# Nanobody mutations against a Nocardioidaceae IclR-ED domain-containing protein

The site on this IclR-ED domain-containing protein from Nocardioidaceae posed a problem of mixed chemistry. Its mostly helical surface placed nonpolar side chains among acidic and basic ones, so a binder had to cover greasy patches without burying charges unpaired. All structures and binding effects here were computed, not measured, and may be mistaken.

Target sequence: MHSPVGRRLPAYSTALGRAILAEHPADVREALVPDAIDPITTHTVTERDAVLAIIDKAADLGYAAESDESCIGVRCFGVALPFARPAIDGLSVAVPMSRLDGAREDFIIETLLSVKARLSMEFAHSVR

Starting nanobody: QVQLVETGGGLVQPGGSLRLSCTASGFNFSSAVMTWYRQAPGKQRELVAVISSLIGEINYTDSVRGRFTISRDNTKNMVYLQMNSLKPEDTAVYYCNVFSGSSWGQGTQVTVSS

Predicted complex (target, then binder):
Amino acid sequence: MHSPVGRRLPAYSTALGRAILAEHPADVREALVPDAIDPITTHTVTERDAVLAIIDKAADLGYAAESDESCIGVRCFGVALPFARPAIDGLSVAVPMSRLDGAREDFIIETLLSVKARLSMEFAHSVR
Amino acid sequence: QVQLVETGGGLVQPGGSLRLSCTASGFNFSSAVMTWYRQAPGKQRELVAVISSLIGEINYTDSVRGRFTISRDNTKNMVYLQMNSLKPEDTAVYYCNVFSGSSWGQGTQVTVSS
Repeated sequence: MHSPVGRRLPAYSTALGRAILAEHPADVREALVPDAIDPITTHTVTERDAVLAIIDKAADLGYAAESDESCIGVRCFGVALPFARPAIDGLSVAVPMSRLDGAREDFIIETLLSVKARLSMEFAHSVR
Repeated sequence: QVQLVETGGGLVQPGGSLRLSCTASGFNFSSAVMTWYRQAPGKQRELVAVISSLIGEINYTDSVRGRFTISRDNTKNMVYLQMNSLKPEDTAVYYCNVFSGSSWGQGTQVTVSS
């Protein structure tokens, strides 16, 4: 599945990219997040340490989420897929925030994590 | 904070059965993807079984499919692993967790030996 935009965006500023980066060692993440971050929207997080903290949280949760940072009015969710180590592929969902509530968000997140878990069992390289 | 307490392990002969239990707290259990892992001596921890809540998916690694059954009770925040037809290669410390979680309990030892 293609990203909803179909264009090149910095990995560190997208839910999908952050989820993939979260599967890499911390020193790799720090090397790939620049000091100067160009905003995509007026809501893009541009403080380097804040972006690194978001990626750290994504590593703990197994998914990443962002609102308004890549597209105003859109909330995105992403997970890394276990086809390679370290991860290079992911799966994302973008939803207009007007169509999103807590129950729908929970369902999306659980679905993404369930897909990741099922594939991780099939490829036997998910847990470190 | 996430807390996981595994119980129900023990020593059993090949072909025997055990039922593992896990009490979980510190997160929204009813919408979590819950897992059982195991770690044999000198090996990496591996996924054994997974169970979702909202979408109703259950899956197993090939080596346990048909012998193990994962289940959950969302009212008690508990996950179970019914282990039948146990084999020596099932010997491991068993852990439950939320999928991709970084906090671990002490686990429960399962030893299958004649």

Numbering runs sequentially along each chain, without an antibody numbering scheme. Each candidate was made from, and compared with, the best design so far, called the template.

At the start, the binder's CDR2 backbone hydrogen-bonded to target E110. Binder V33 lay against target L113, binder L47 and V50 against target M121, and binder F99 against target K116 and A117.

## V50I and I55L

For the binder carrying V50I and I55L in CDR2, predicted association was disfavored relative to the template. V50 had rested on target A117 and M121, while I55 had touched target F107 and donated a backbone hydrogen bond to target E110. Both mutations kept the nonpolar character, yet no reliable pose emerged to show which shape fitted poorly.

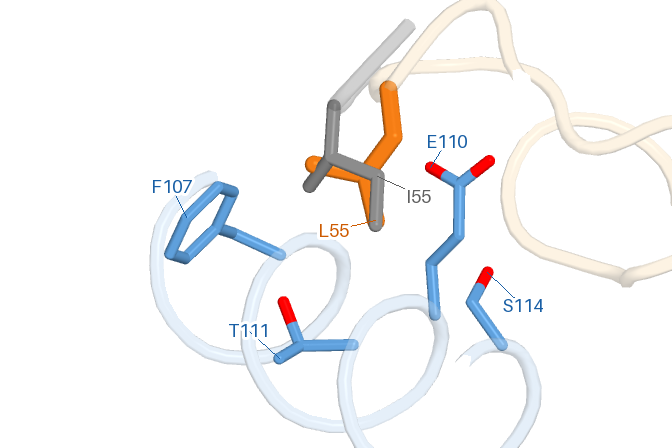
I55L near target F107, E110, T111 and S114, with the old side chain gray, the new one orange and target residues blue. Here and below, any dashes link polar atoms that lie close in one sampled model; the description keeps to bonds found in a majority of the models.

## F99Q

F99Q was made in CDR3, and predicted binding declined. The phenyl ring had covered target K116 and A117, and the glutamine candidate could not be placed with confidence. Removing that nonpolar cover with nothing to replace it probably explained the loss.

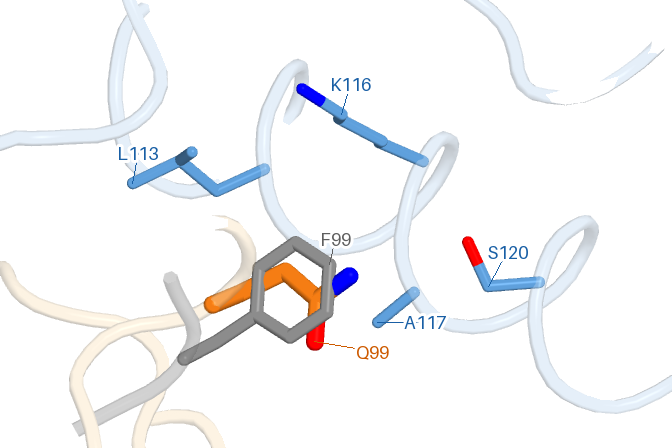
F99Q with target L113, K116, A117 and S120.

## N59L

The CDR2 mutation N59L was computed to be neutral for binding. Asparagine had only grazed target R118 and M121, whereas leucine packed against both and against target A117. CDR3 gained contacts too, but binder V50 lost target M121, so the changes may have offset one another. The template stayed.

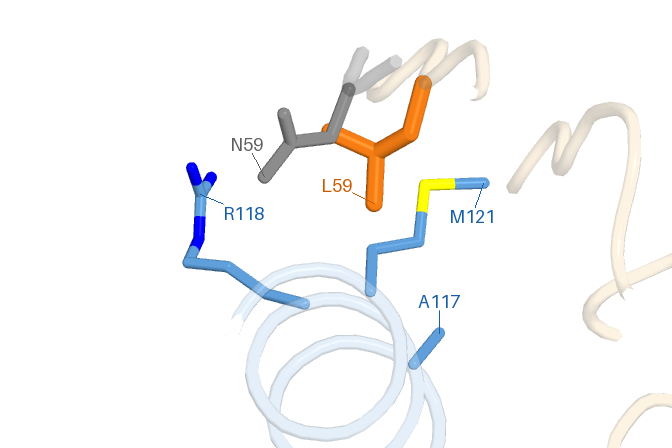
N59L with target A117, R118 and M121.

## S31L, S52D and S53A

With S31L, S52D and S53A, association was predicted to be strongly disfavored. S31 in CDR1 had brushed target D106 and E110, and in CDR2, S52 had packed on target E110 while the S53 backbone bonded to it. The new pose was uncertain. An aspartate beside that glutamate could have been repelled, though its effect was not isolated.

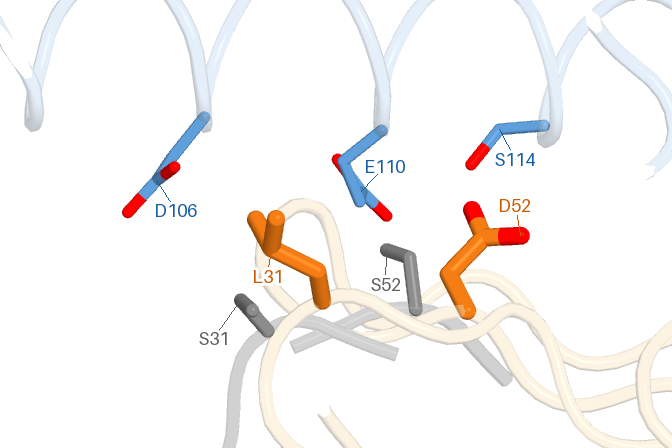
S52D and S31L with target D106, E110 and S114.

## S100A

After S100A in CDR3, predicted binding fell sharply. The serine had made only glancing contact with target A59, D60, G62 and K116, and the alanine candidate had no dependable pose. Such light contacts did not explain so large a loss.

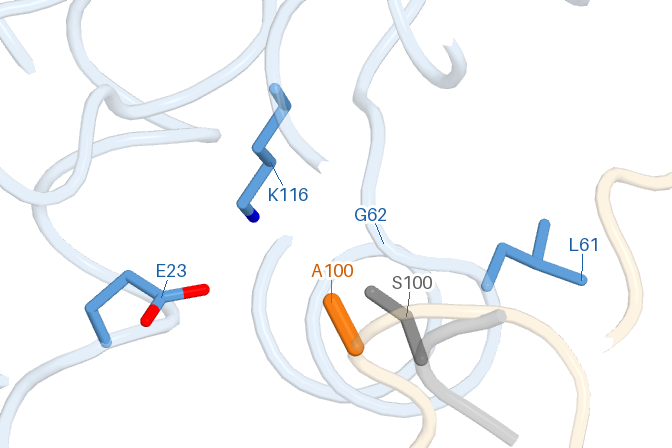
S100A with target E23, L61, G62 and K116.

## N28T, S52I and F99I

N28T, S52I and F99I together were strongly destabilizing in the modelled complex, which had no convincing pose. N28 in CDR1 had lacked a steady partner. Branched isoleucine might have crowded target E110 at binder position 52, or covered target K116 and A117 less well than the F99 ring.

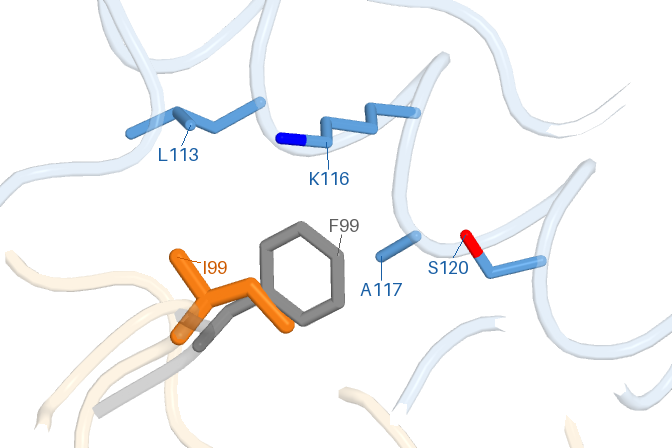
F99I, laid onto the template's pose, with target L113, K116, A117 and S120.

## F99Q and S100F

For the binder carrying F99Q and S100F, predicted association was favored, and this candidate became the template. F100 took over the packing on target K116 and A117 that F99 had supplied. Q99 hydrogen-bonded to the backbone of target L61 and lay against target L113. Binder S102 gained a backbone-to-backbone bond with target A59, and binder I55 added packing on target E110 and T111.

F99Q alone had been unfavorable, so S100F made the difference in that background. Moving the ring along by one residue apparently kept the patch covered while freeing position 99 for a polar contact.

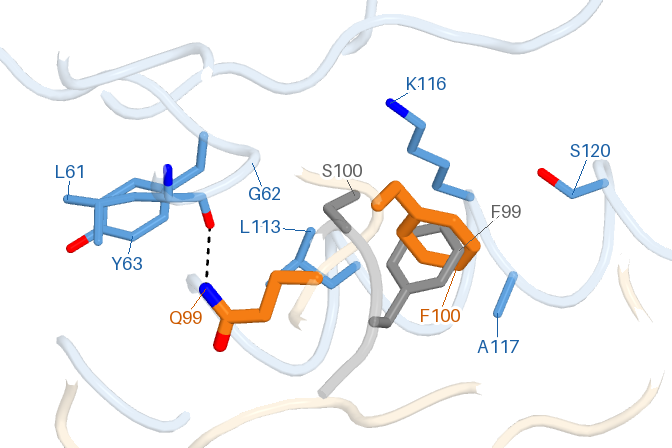
F99Q and S100F with target L61, G62, Y63, L113, K116, A117 and S120.

## E57K

E57K reversed a charge in CDR2, and predicted binding was essentially unchanged. The salt bridge to target R118 disappeared, and lysine found no lasting partner. The ion pair may have added little, as is common where water competes for both charges. E57 was retained.

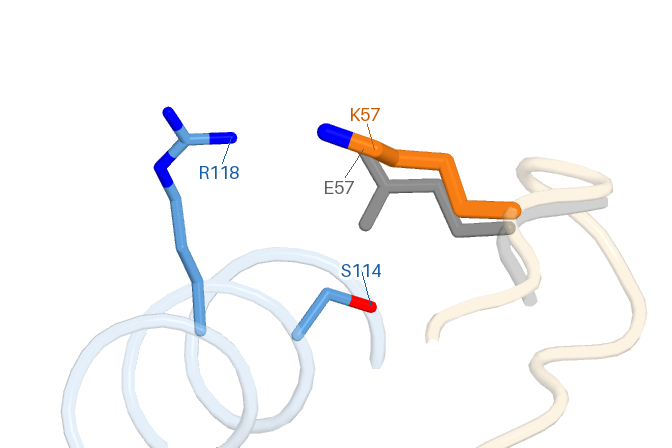
E57K with target S114 and R118.

## S31D, L54I and S103G

The combination of S31D, L54I and S103G was predicted to be markedly destabilizing. D31 put a negative charge close to target D106, and G103 gave up the CDR3 serine's hydrogen bond to target D60. I54 kept the leucine's contacts with target D106 and E110, although binder I55 lost target T111. Repulsion and the missing bond were plausible causes, neither tested alone.

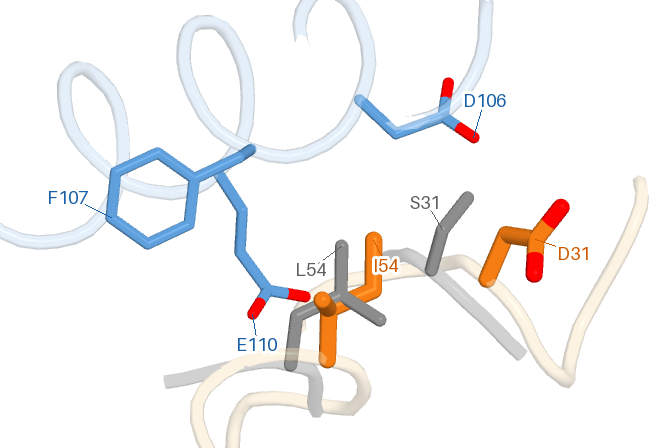
L54I and S31D with target D106, F107 and E110.

## S31R and F100Y

With S31R and F100Y, computed association was heavily disfavored, and no trustworthy pose remained. Arginine offered a charge complementary to nearby target D106 and E110, but was much bulkier than serine. Tyrosine added a hydroxyl to the ring covering target K116 and A117. Either addition might have been hard to accommodate.

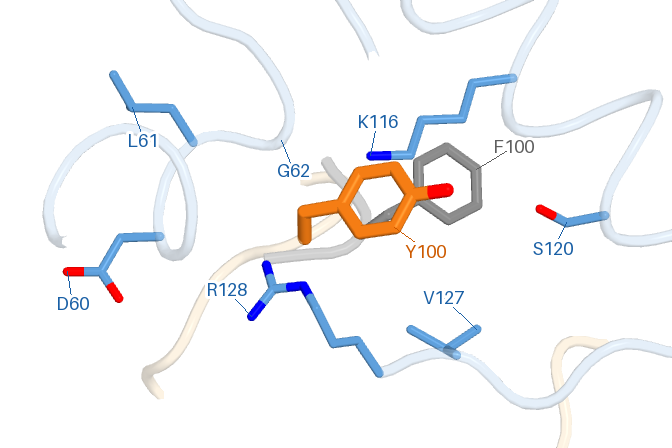
F100Y with target D60, L61, G62, K116, S120, V127 and R128.

## S53Y and S102V

S53Y and S102V brought a steep decline in predicted binding. Y53 kept its backbone bond to target E110, added packing on target D106 and E110, and bonded to the backbone of target D106. V102 kept the main-chain bond to target A59 but lost the one made by the serine hydroxyl, and binder I55 lost target T111. These losses may have outweighed the gains, though the contacts did not clearly account for the size of the drop.

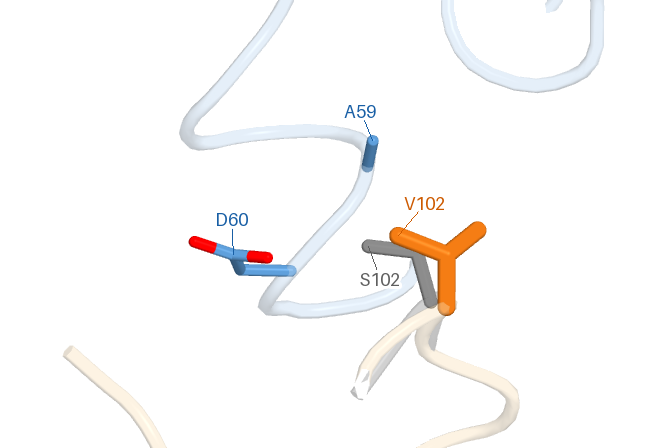
S102V with target A59 and D60.

## I55G, E57Q and N59Y

The CDR2 mutations I55G, E57Q and N59Y were computed to be highly destabilizing, leaving the pose unresolved. Glycine removed the side chain that had packed on target F107, E110 and T111, glutamine removed the charge paired with target R118, and tyrosine added bulk near target M121. Since mutations at 57 and 59 had been tolerated singly, I55G was a reasonable but unconfirmed suspect.

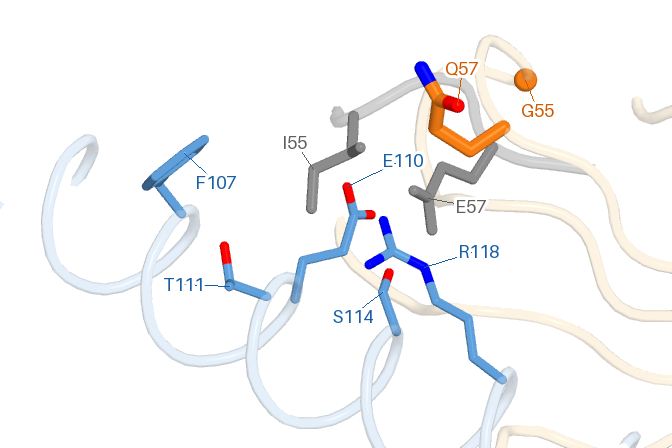
E57Q and I55G, laid onto the template's pose, with target F107, E110, T111, S114 and R118.

## F27I

For the binder carrying F27I in CDR1, association was predicted to be favored, and the mutation entered the template. Phenylalanine had made no steady contact, whereas isoleucine packed on target L61. The smaller aliphatic side chain seemed to fit better beside that leucine, even though binder I55 lost its contact with target F107.

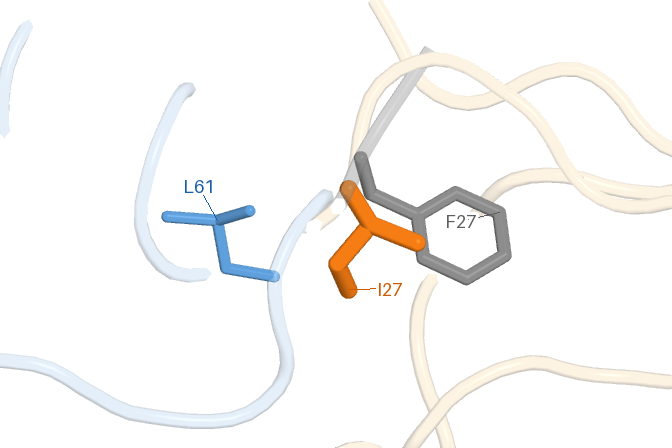
F27I with target L61.

## S52Y, E57Y and Q99L

S52Y, E57Y and Q99L were introduced, and predicted binding dropped greatly, with no credible pose. The tyrosines replaced a small residue against target E110 and the acidic partner of target R118. Leucine could not reproduce the glutamine's side-chain bond to the backbone of target L61. Crowding and lost polar pairing could both have contributed.

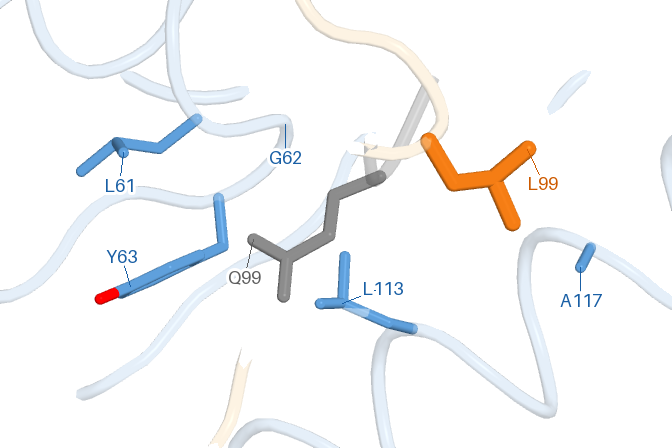
Q99L with target L61, G62, Y63, L113 and A117.

## N28S, S31D and E57K

N28S, S31D and E57K were strongly destabilizing in the prediction, and the binder's placement was uncertain. N28 had held no steady contact, and E57K had been neutral on an earlier template. Suspicion therefore fell on S31D, which again introduced an acid at a position near target D106 and E110.

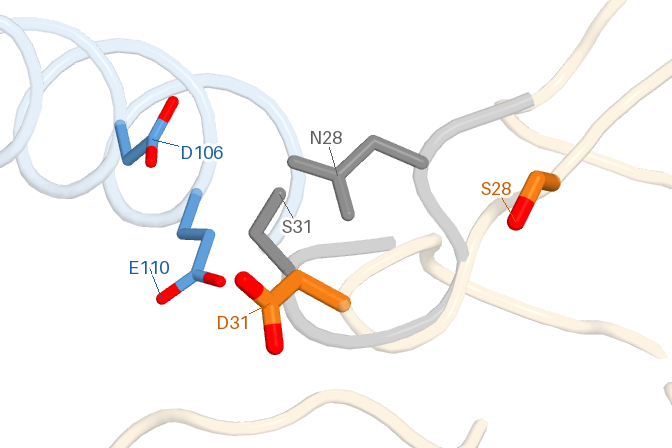
S31D and N28S with target D106 and E110.

## I55L and Q99V

With I55L and Q99V, modelled association was far less favorable than the template's. L55 kept its hold on target E110 and exchanged target T111 for F107. V99 packed on target L113 and A117 but lost the hydrogen bond to target L61. Contacts gained elsewhere in CDR3 did not compensate, suggesting that the amide at 99, the isoleucine shape at 55, or both mattered.

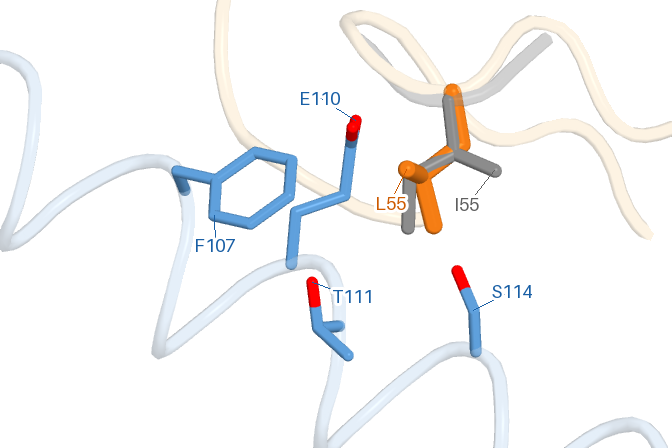
I55L with target F107, E110, T111 and S114.

## V50F, S52G and Q99N

V50F, S52G and Q99N produced a large improvement in predicted binding, and all were carried forward. F50 kept the valine's contacts with target A117 and M121 and extended to target R118. G52 only skimmed target E110. The shorter N99 preserved the bond to target L61 and the packing on L113, and also met target G62.

Binder N28 and S30 gained hydrogen bonds to target D106, and binder I55 regained target F107, while binder L54 stopped packing on target E110. A larger ring, a trimmed residue and a shorter amide may have let the surfaces settle together, but no mutation could be credited alone.

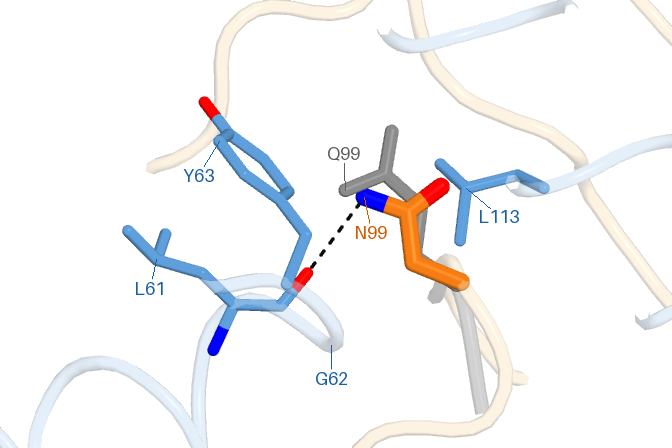
Q99N with target L61, G62, Y63 and L113.

## S53T, N99V and S102N

S53T, N99V and S102N were predicted to destabilize binding severely. T53 retained the backbone bond to target E110, but V99 lost target L61 and G62, keeping only L113. N102 traded the serine's bonds to target A59 for one to target D60. Binder V2 also lost target D60, and binder N28 lost target D106. Disruption of the bonds to the target backbone was a likely contributor.

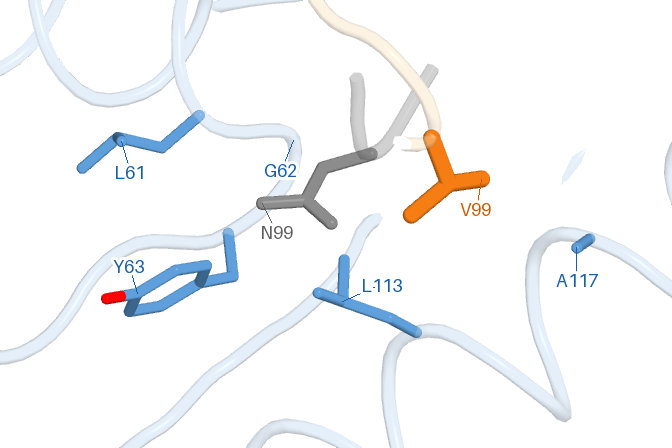
N99V with target L61, G62, Y63, L113 and A117.

## Final design and site preferences

The best design carried F27I, V50F, S52G, F99N and S100F relative to the start. Its predicted binding was far better, and its interface was modelled with confidence.

Final nanobody: QVQLVETGGGLVQPGGSLRLSCTASGINFSSAVMTWYRQAPGKQRELVAFIGSLIGEINYTDSVRGRFTISRDNTKNMVYLQMNSLKPEDTAVYYCNVNFGSSWGQGTQVTVSS

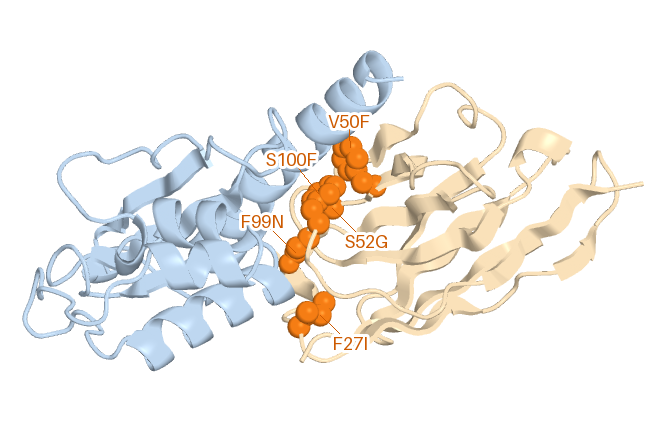
The final complex, with the target pale blue, the binder pale orange and side chains that differ from the start as orange spheres.

The predictions favored nonpolar cover over target K116, A117, R118 and M121, supplied by phenylalanines at binder positions 50 and 100. Alongside that ring at 100, they favored an amide at 99 bonding to the backbone of target L61, and serines at 102 and 103 for target A59 and D60. Isoleucine was preferred to phenylalanine at binder 27, although its contact with target L61 was not evident in the final complex.

Target E110 was held by the binder backbone from 53 to 56, with glycine at 52 and isoleucine at 55 in the best design. Target D106 was met by small, neutral polar residues at binder 28, 30 and 31. Binder 57 and 59 each tolerated a single mutation.

The predictions disfavored candidates with acidic or bulky residues at binder 31 or 52, aliphatic residues at 99, or replacements for I55 or S102. Those mutations always came in combinations, so the cautions apply less firmly to any one position.